# Substitutions in a minibinder against a bacterial MORN repeat variant

The target was a MORN repeat variant from bacteria: MARRLPEKPSAQTSEPFIQNHKDGSLWATGQTKDGQPTGYWEWFRRDGTRLRSGHFTAGVQTGEWTTYDKTGQVYKVTVMKPKKPAVRSSPGGAGS

The starting design was an 89-residue minibinder: NKEEEKLEKEYKKLFEKTGDVEFVLVEGFEYMLQTYKFSEEDREKFREYVNKLRTSPDPDPVLDELAKQFGSEEVKLAIKVYKKLKKEQ

A model of the two together, with the target as the first chain:
């Protein structure tokens, strides 16, 4: 079956994601599936220190998400829950 | 106003700790995803924008579109404070 050559419109497995800052140093590593982030992700500052890490499941942040200060020490850990009841109005609604 | 001052103080504190202005803004949007009441459709669309910010080294085009789709006072304020901090860099 001959197929058109799409610009990777549909990945059946996760694809590695690597992007750099403008100066060429590493900015982010992780993976995507169907255009959404998945699995373990890390972000870095230009000096190579870790900025943030955490997991996605099908584009949704899950588990513990860690923010690191400029010295590389843990500054903050946020526990993401897969389902969250609303506590505020939506930030503007659809169709704004 | 008082809400803008509080947000700017929080963003500056987080910026002093993390050294990344774009990260500070995305933290604010992640907080909204966890705490705000969205319709199912709106939550999914907002999450898609936050994911785009997490995967785009230049956030500005994503922020422009986000502001068109979600023009709440909280979103506008967060973007305003972010732009102020970015200009100071």
């Amino acid at each position: 079956m001959a197929r058109r050559l799409p610009e990777k419109p549909s990945a059946q497995t996760s694809e590695p994601f690597i992007q750099n800052h403008k100066d060429g140093s590493l900015w982010a590593t992780g993976q995507t599936k169907d255009g959404q982030p998945t699995g373990y992700w890390e972000w870095f500052r230009r000096d190579g220190t870790r900025l943030r890490s955490g997991h996605f499941t099908a584009g949704v942040q899950t588990g513990e998400w860690t923010t690191y200060d400029k010295t590389g020490q843990v500054y903050k850990v946020t526990v993401m829950k897969p389902k969250k009841p609303a506590v505020r109005s939506s930030p503007g609604g659809a169709g704004s | 106003n008082k809400e803008e001052e509080k947000l700017e103080k929080e963003y500056k504190k987080l910026f002093e700790k993390t050294g990344d202005v774009e990260f500070v803004l995305v933290e604010g949007f992640e907080y909204m995803l966890q705490t705000y009441k969205f319709s199912e459709e709106d939550r999914e669309k907002f999450r898609e924008y936050v994911n785009k910010l997490r995967t785009s080294p230049d956030p500005d085009p994503v922020l422009d579109e986000l502001a068109k789709q979600f023009g709440s006072e909280e979103v506008k304020l967060a973007i305003k404070v972010y732009k102020k901090l970015k200009k100071e860099q």

All structures and outcomes here came from computation, and none was measured in an experiment.

The site spanned the target's strands and adjoining loops, mixing aromatic residues such as W27, W43, W65 and Y75 with basic ones such as R52 and K76. Binder helix 1 lay against target K70 and Y75, helix 2 crossed target L51 and R52, and helix 3 and the following loop met the tryptophans. Each mutant was made from, and compared with, the working design, meaning the best design up to that point.

## R54E

Against the target, R54E made for a far worse predicted binder. In helix 3, binder R54 had rested against target W43, R52 and W65, with its backbone hydrogen-bonded to W43. Glutamate might have been expected to suit the positive R52, but the mutant could not be placed reliably on the target. A short, charged side chain was probably a poor partner for the tryptophans.

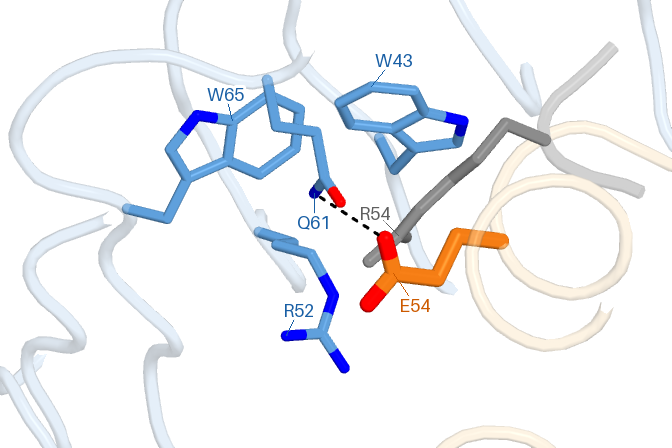
R54E beside target W43, R52, Q61 and W65, with the old side chain in gray, the new one in orange and target residues in blue. These views use one predicted model apiece and draw its polar contacts as dashes; the description keeps to bonds found in a majority of the models.

## R54M

When R54M was put into the binder, predicted affinity rose. Methionine kept the backbone hydrogen bond and the contacts with target W43 and W65, and also reached target F56 and Q61. Its flexible, nonpolar side chain likely suited this aromatic patch while removing a positive charge from beside target R52. Binder E30 lost its salt bridge to R52, and binder Q34 loosened from target M80, but the mutant still became the working design.

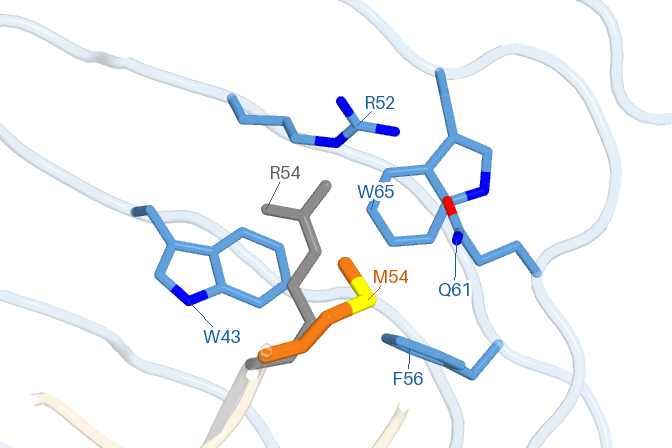
R54M among target W43, R52, F56, Q61 and W65.

## F23M

Once F23M was introduced, the design became a weaker binder in the prediction. Binder F23, in helix 2, had lain against target W43, L51 and R52. Methionine retained L51 and R52 but lost W43, suggesting that the broad ring spanned this surface better than a narrow chain could.

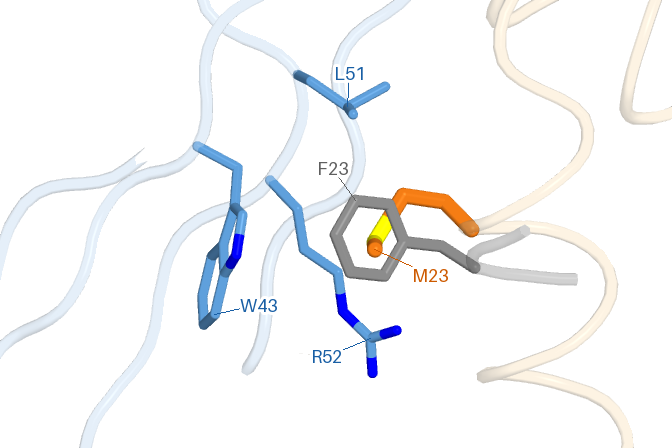
F23M near target W43, L51 and R52.

## N51F

N51F was predicted to make a much poorer binder. In helix 3, binder N51 had touched target P37 and hydrogen-bonded to the backbone of target G59. Phenylalanine kept P37 and reached target W41, but its ring could not form that bond. The binder shifted, separating its L14 from target Y75, its M54 from target Q61 and its P57 from target W27. The small polar side chain may have helped seat the whole interface.

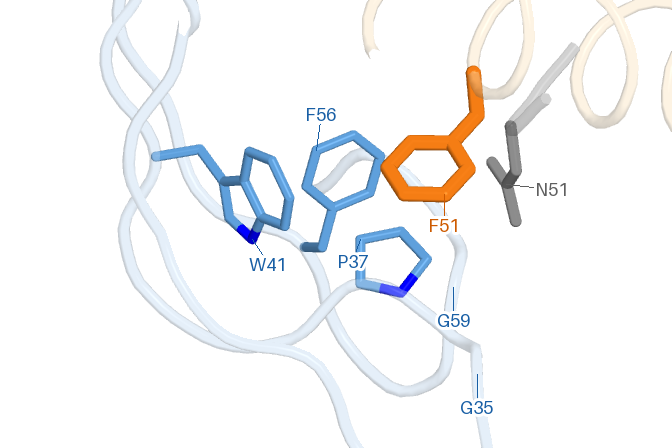
N51F with target G35, P37, W41, F56 and G59.

## K17Y

With K17Y in the binder, computed affinity fell sharply. Binder K17, in helix 1, had leaned on target Y75 and shared a backbone-to-backbone hydrogen bond with target K70. Tyrosine still met Y75, but the bond disappeared, perhaps because accommodating the ring displaced the backbone.

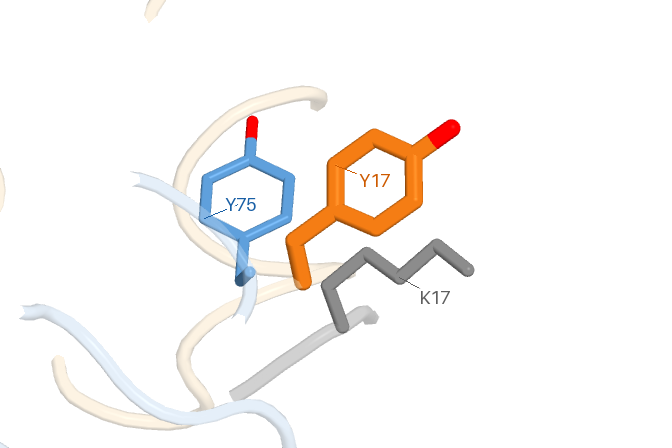
K17Y next to target Y75.

## K17W

After K17W was introduced, modelled binding became weaker. Tryptophan preserved both the backbone bond to target K70 and the contact with target Y75. Keeping the bond may explain why it cost less than tyrosine, but the contacts did not show why it trailed lysine.

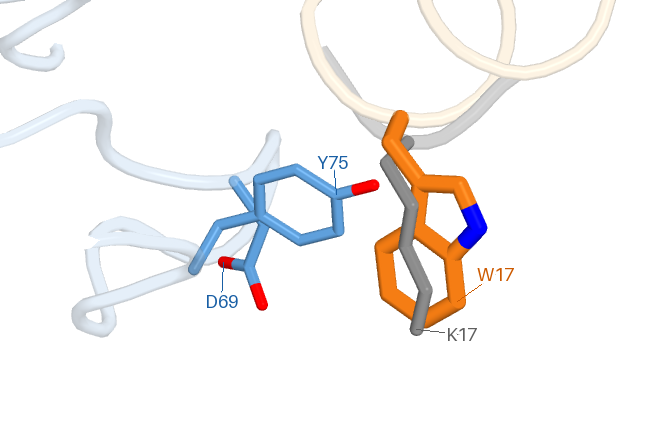
K17W alongside target D69 and Y75.

## P57A

P57A made for a worse binder in the prediction. Binder P57, in the loop after helix 3, had sat against target W27. Alanine held that contact and added a hydrogen bond from its backbone to target Q19. Proline restricts backbone motion, and that rigidity may have been worth more than the added bond.

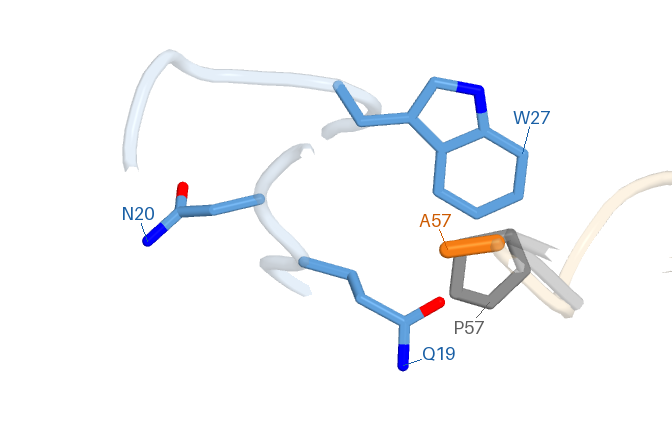
P57A near target Q19, N20 and W27.

## R47Y

When R47Y went into helix 3, predicted affinity dropped steeply. Binder R47 had lain against target V60, whereas the mutant had no dependable binding position from which to read new contacts. Possibly a rigid ring could not fit where the flexible arginine chain had.

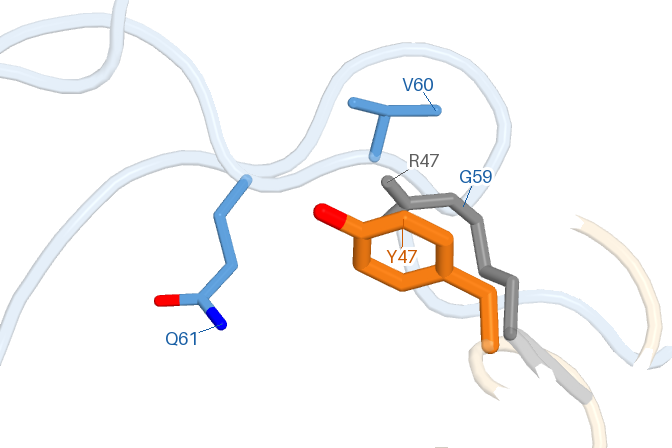
R47Y laid onto the working design's pose, with target G59, V60 and Q61.

## M54Q

Once M54Q was introduced, the design was expected to bind far more weakly. Binder M54 had nestled among target W43, F56, Q61 and W65, and with glutamine the arrangement of the complex became uncertain. Because the two side chains are similar in length, the polar amide was a likelier cause than size.

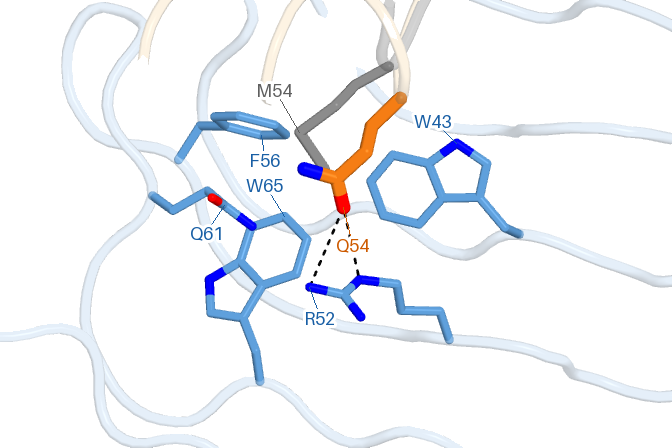
M54Q among target W43, R52, F56, Q61 and W65.

## E16W

Against the target, E16W gave a poorer predicted binder. Binder E16, in helix 1, had hydrogen-bonded to target K70 through its backbone, and tryptophan did the same. Elsewhere, target R52 regained its salt bridge with binder E30 and came against binder M54. These gains did not explain the decline, although losing a negative charge near K70 may have contributed to it.

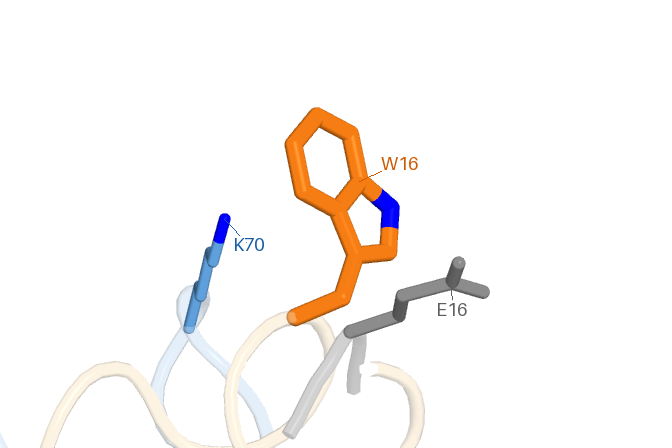
E16W beside target K70.

## L14F

Putting L14F into the binder lowered its computed affinity. Binder L14, in helix 1, had pressed against target Y75, but phenylalanine found no lasting partner. The backbone bonds from binder E16 and K17 to target K70 also vanished, as did the contact between binder R47 and target V60. The larger ring probably disturbed how helix 1 sat, even though it was still hydrophobic.

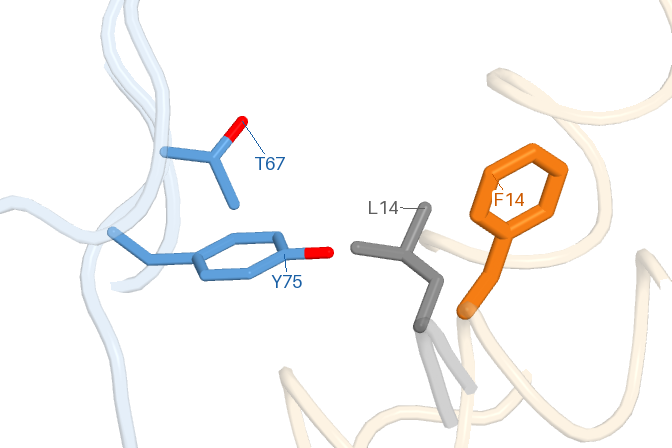
L14F with target T67 and Y75.

## P57W

With P57W introduced, the design became a much weaker predicted binder. Proline had fitted against target W27, while the tryptophan mutant yielded no trustworthy model of the complex. Alanine had been less damaging, so bulk may have added a penalty to the loss of proline's rigidity.

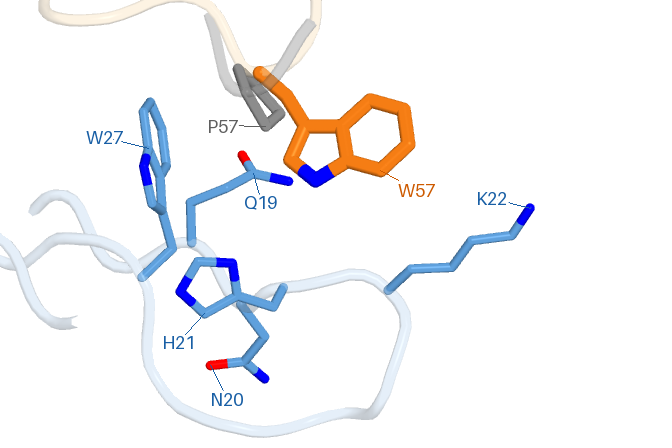
P57W near target Q19, N20, H21, K22 and W27.

## K17Q

K17Q made for a worse binder as modelled. Like lysine, glutamine touched target Y75 and kept the backbone bond to target K70, so the contacts left the result unexplained. Every replacement tried here removed a positive charge and fared worse, hinting that lysine's charge or its long, flexible chain mattered.

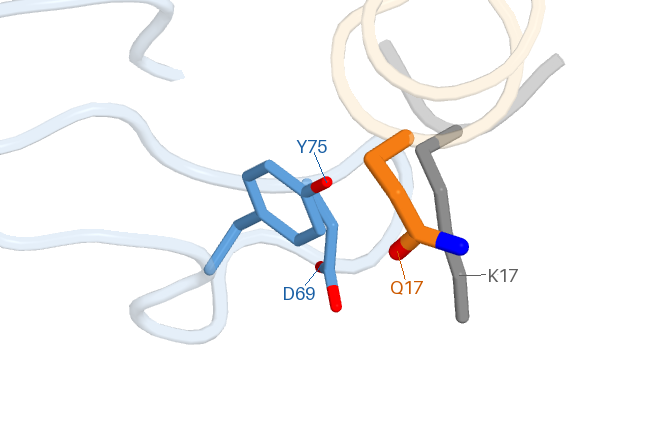
K17Q next to target D69 and Y75.

## M54S

When M54S was put into the binder, expected affinity fell a long way, and the mutant could not be positioned with any certainty. Serine was probably too short and too polar to replace methionine against target W43, F56, Q61 and W65. This agreed with the glutamate and glutamine results at the same position.

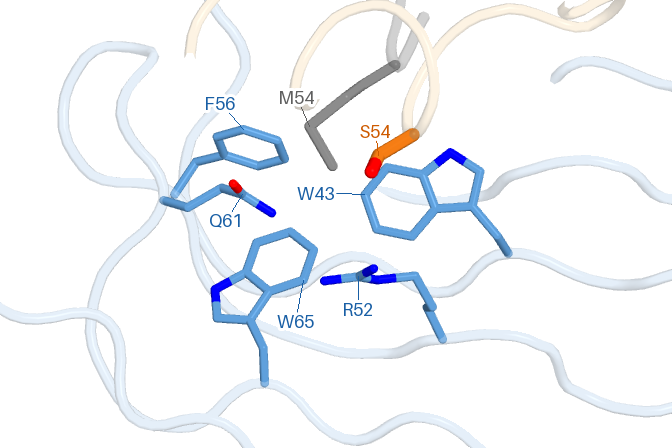
M54S among target W43, R52, F56, Q61 and W65.

## E16R

Once E16R was introduced, predicted binding weakened. The backbone hydrogen bond from binder E16 to target K70 gave way to a glancing contact. Arginine may have been repelled by the lysine, and since neutral tryptophan also did worse, the loss of glutamate's negative charge was a plausible common cause.

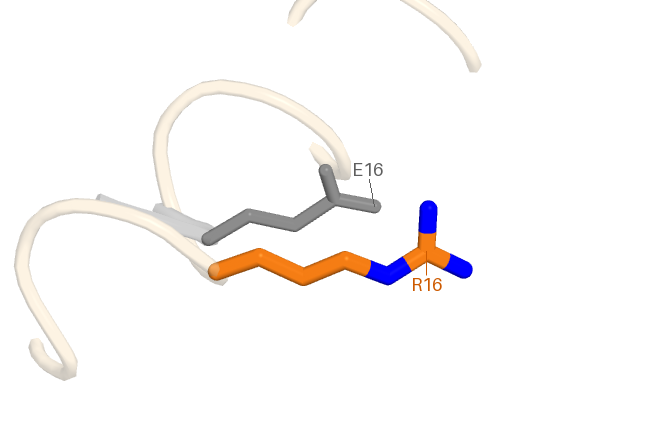
E16R, with no target residue close enough to be drawn.

## Q34R

Against the target, Q34R made for a far better predicted binder. Binder Q34, in helix 2, had only grazed target M80 and K81, whereas arginine settled against target T78 and M80. Binder E30 also recovered its salt bridge with target R52, and binder R43 came against target K83. Arginine's longer reach likely helped close this part of the interface. The mutant, which still carried R54M, became the working design.

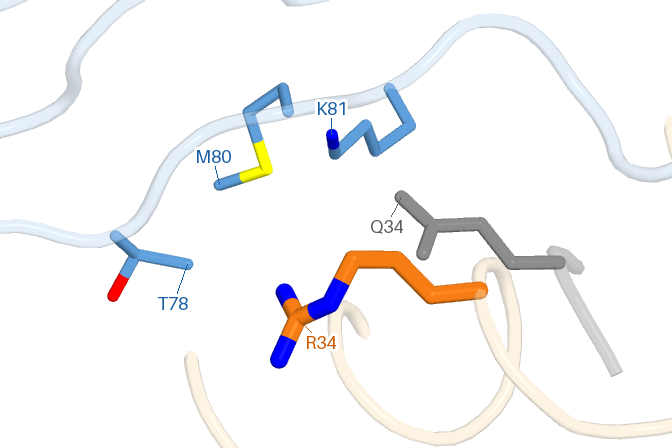
Q34R beside target T78, M80 and K81.

## The design with R54M and Q34R

The best design overall combined R54M and Q34R: NKEEEKLEKEYKKLFEKTGDVEFVLVEGFEYMLRTYKFSEEDREKFREYVNKLMTSPDPDPVLDELAKQFGSEEVKLAIKVYKKLKKEQ

It was predicted to bind far better than the starting design, and its interface was modelled with confidence.

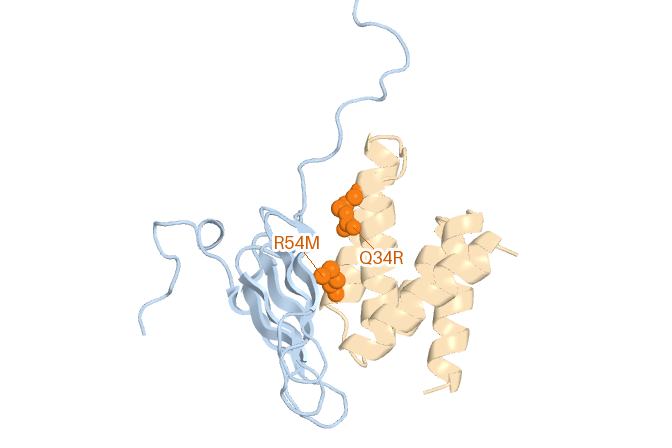
The whole final complex, with the target in pale blue, the binder in pale orange and the side chains from R54M and Q34R as orange spheres.

## What this target wanted from a binder

The predictions favored a flexible, nonpolar methionine at binder position 54, facing target W43, F56 and W65, and a long arginine at position 34, reaching target T78 and M80. They preferred an aromatic ring at binder position 23, against target W43 and L51. In the final model, binder E27 paired with target R52 and K76, binder E30 paired with R52, and binder T55 met target F17 and W41, although none of these binder positions was varied.

In helix 1, the predictions favored leucine at 14 and lysine at 17 against target Y75, along with glutamate at 16 and intact backbone bonds to target K70. Farther along the binder, they favored arginine at 47 on target V60, a small hydrogen-bonding asparagine at 51 by target G59, and a compact, rigid proline at 57 on target W27.

They disfavored polar or charged side chains at binder position 54, removal of the ring at 23 or the proline at 57, and loss of the original charges at 16 and 17. They also argued against adding large rings simply because the target surface was aromatic: every aromatic substitution tried, at binder positions 14, 16, 17, 47, 51 and 57, lowered predicted affinity.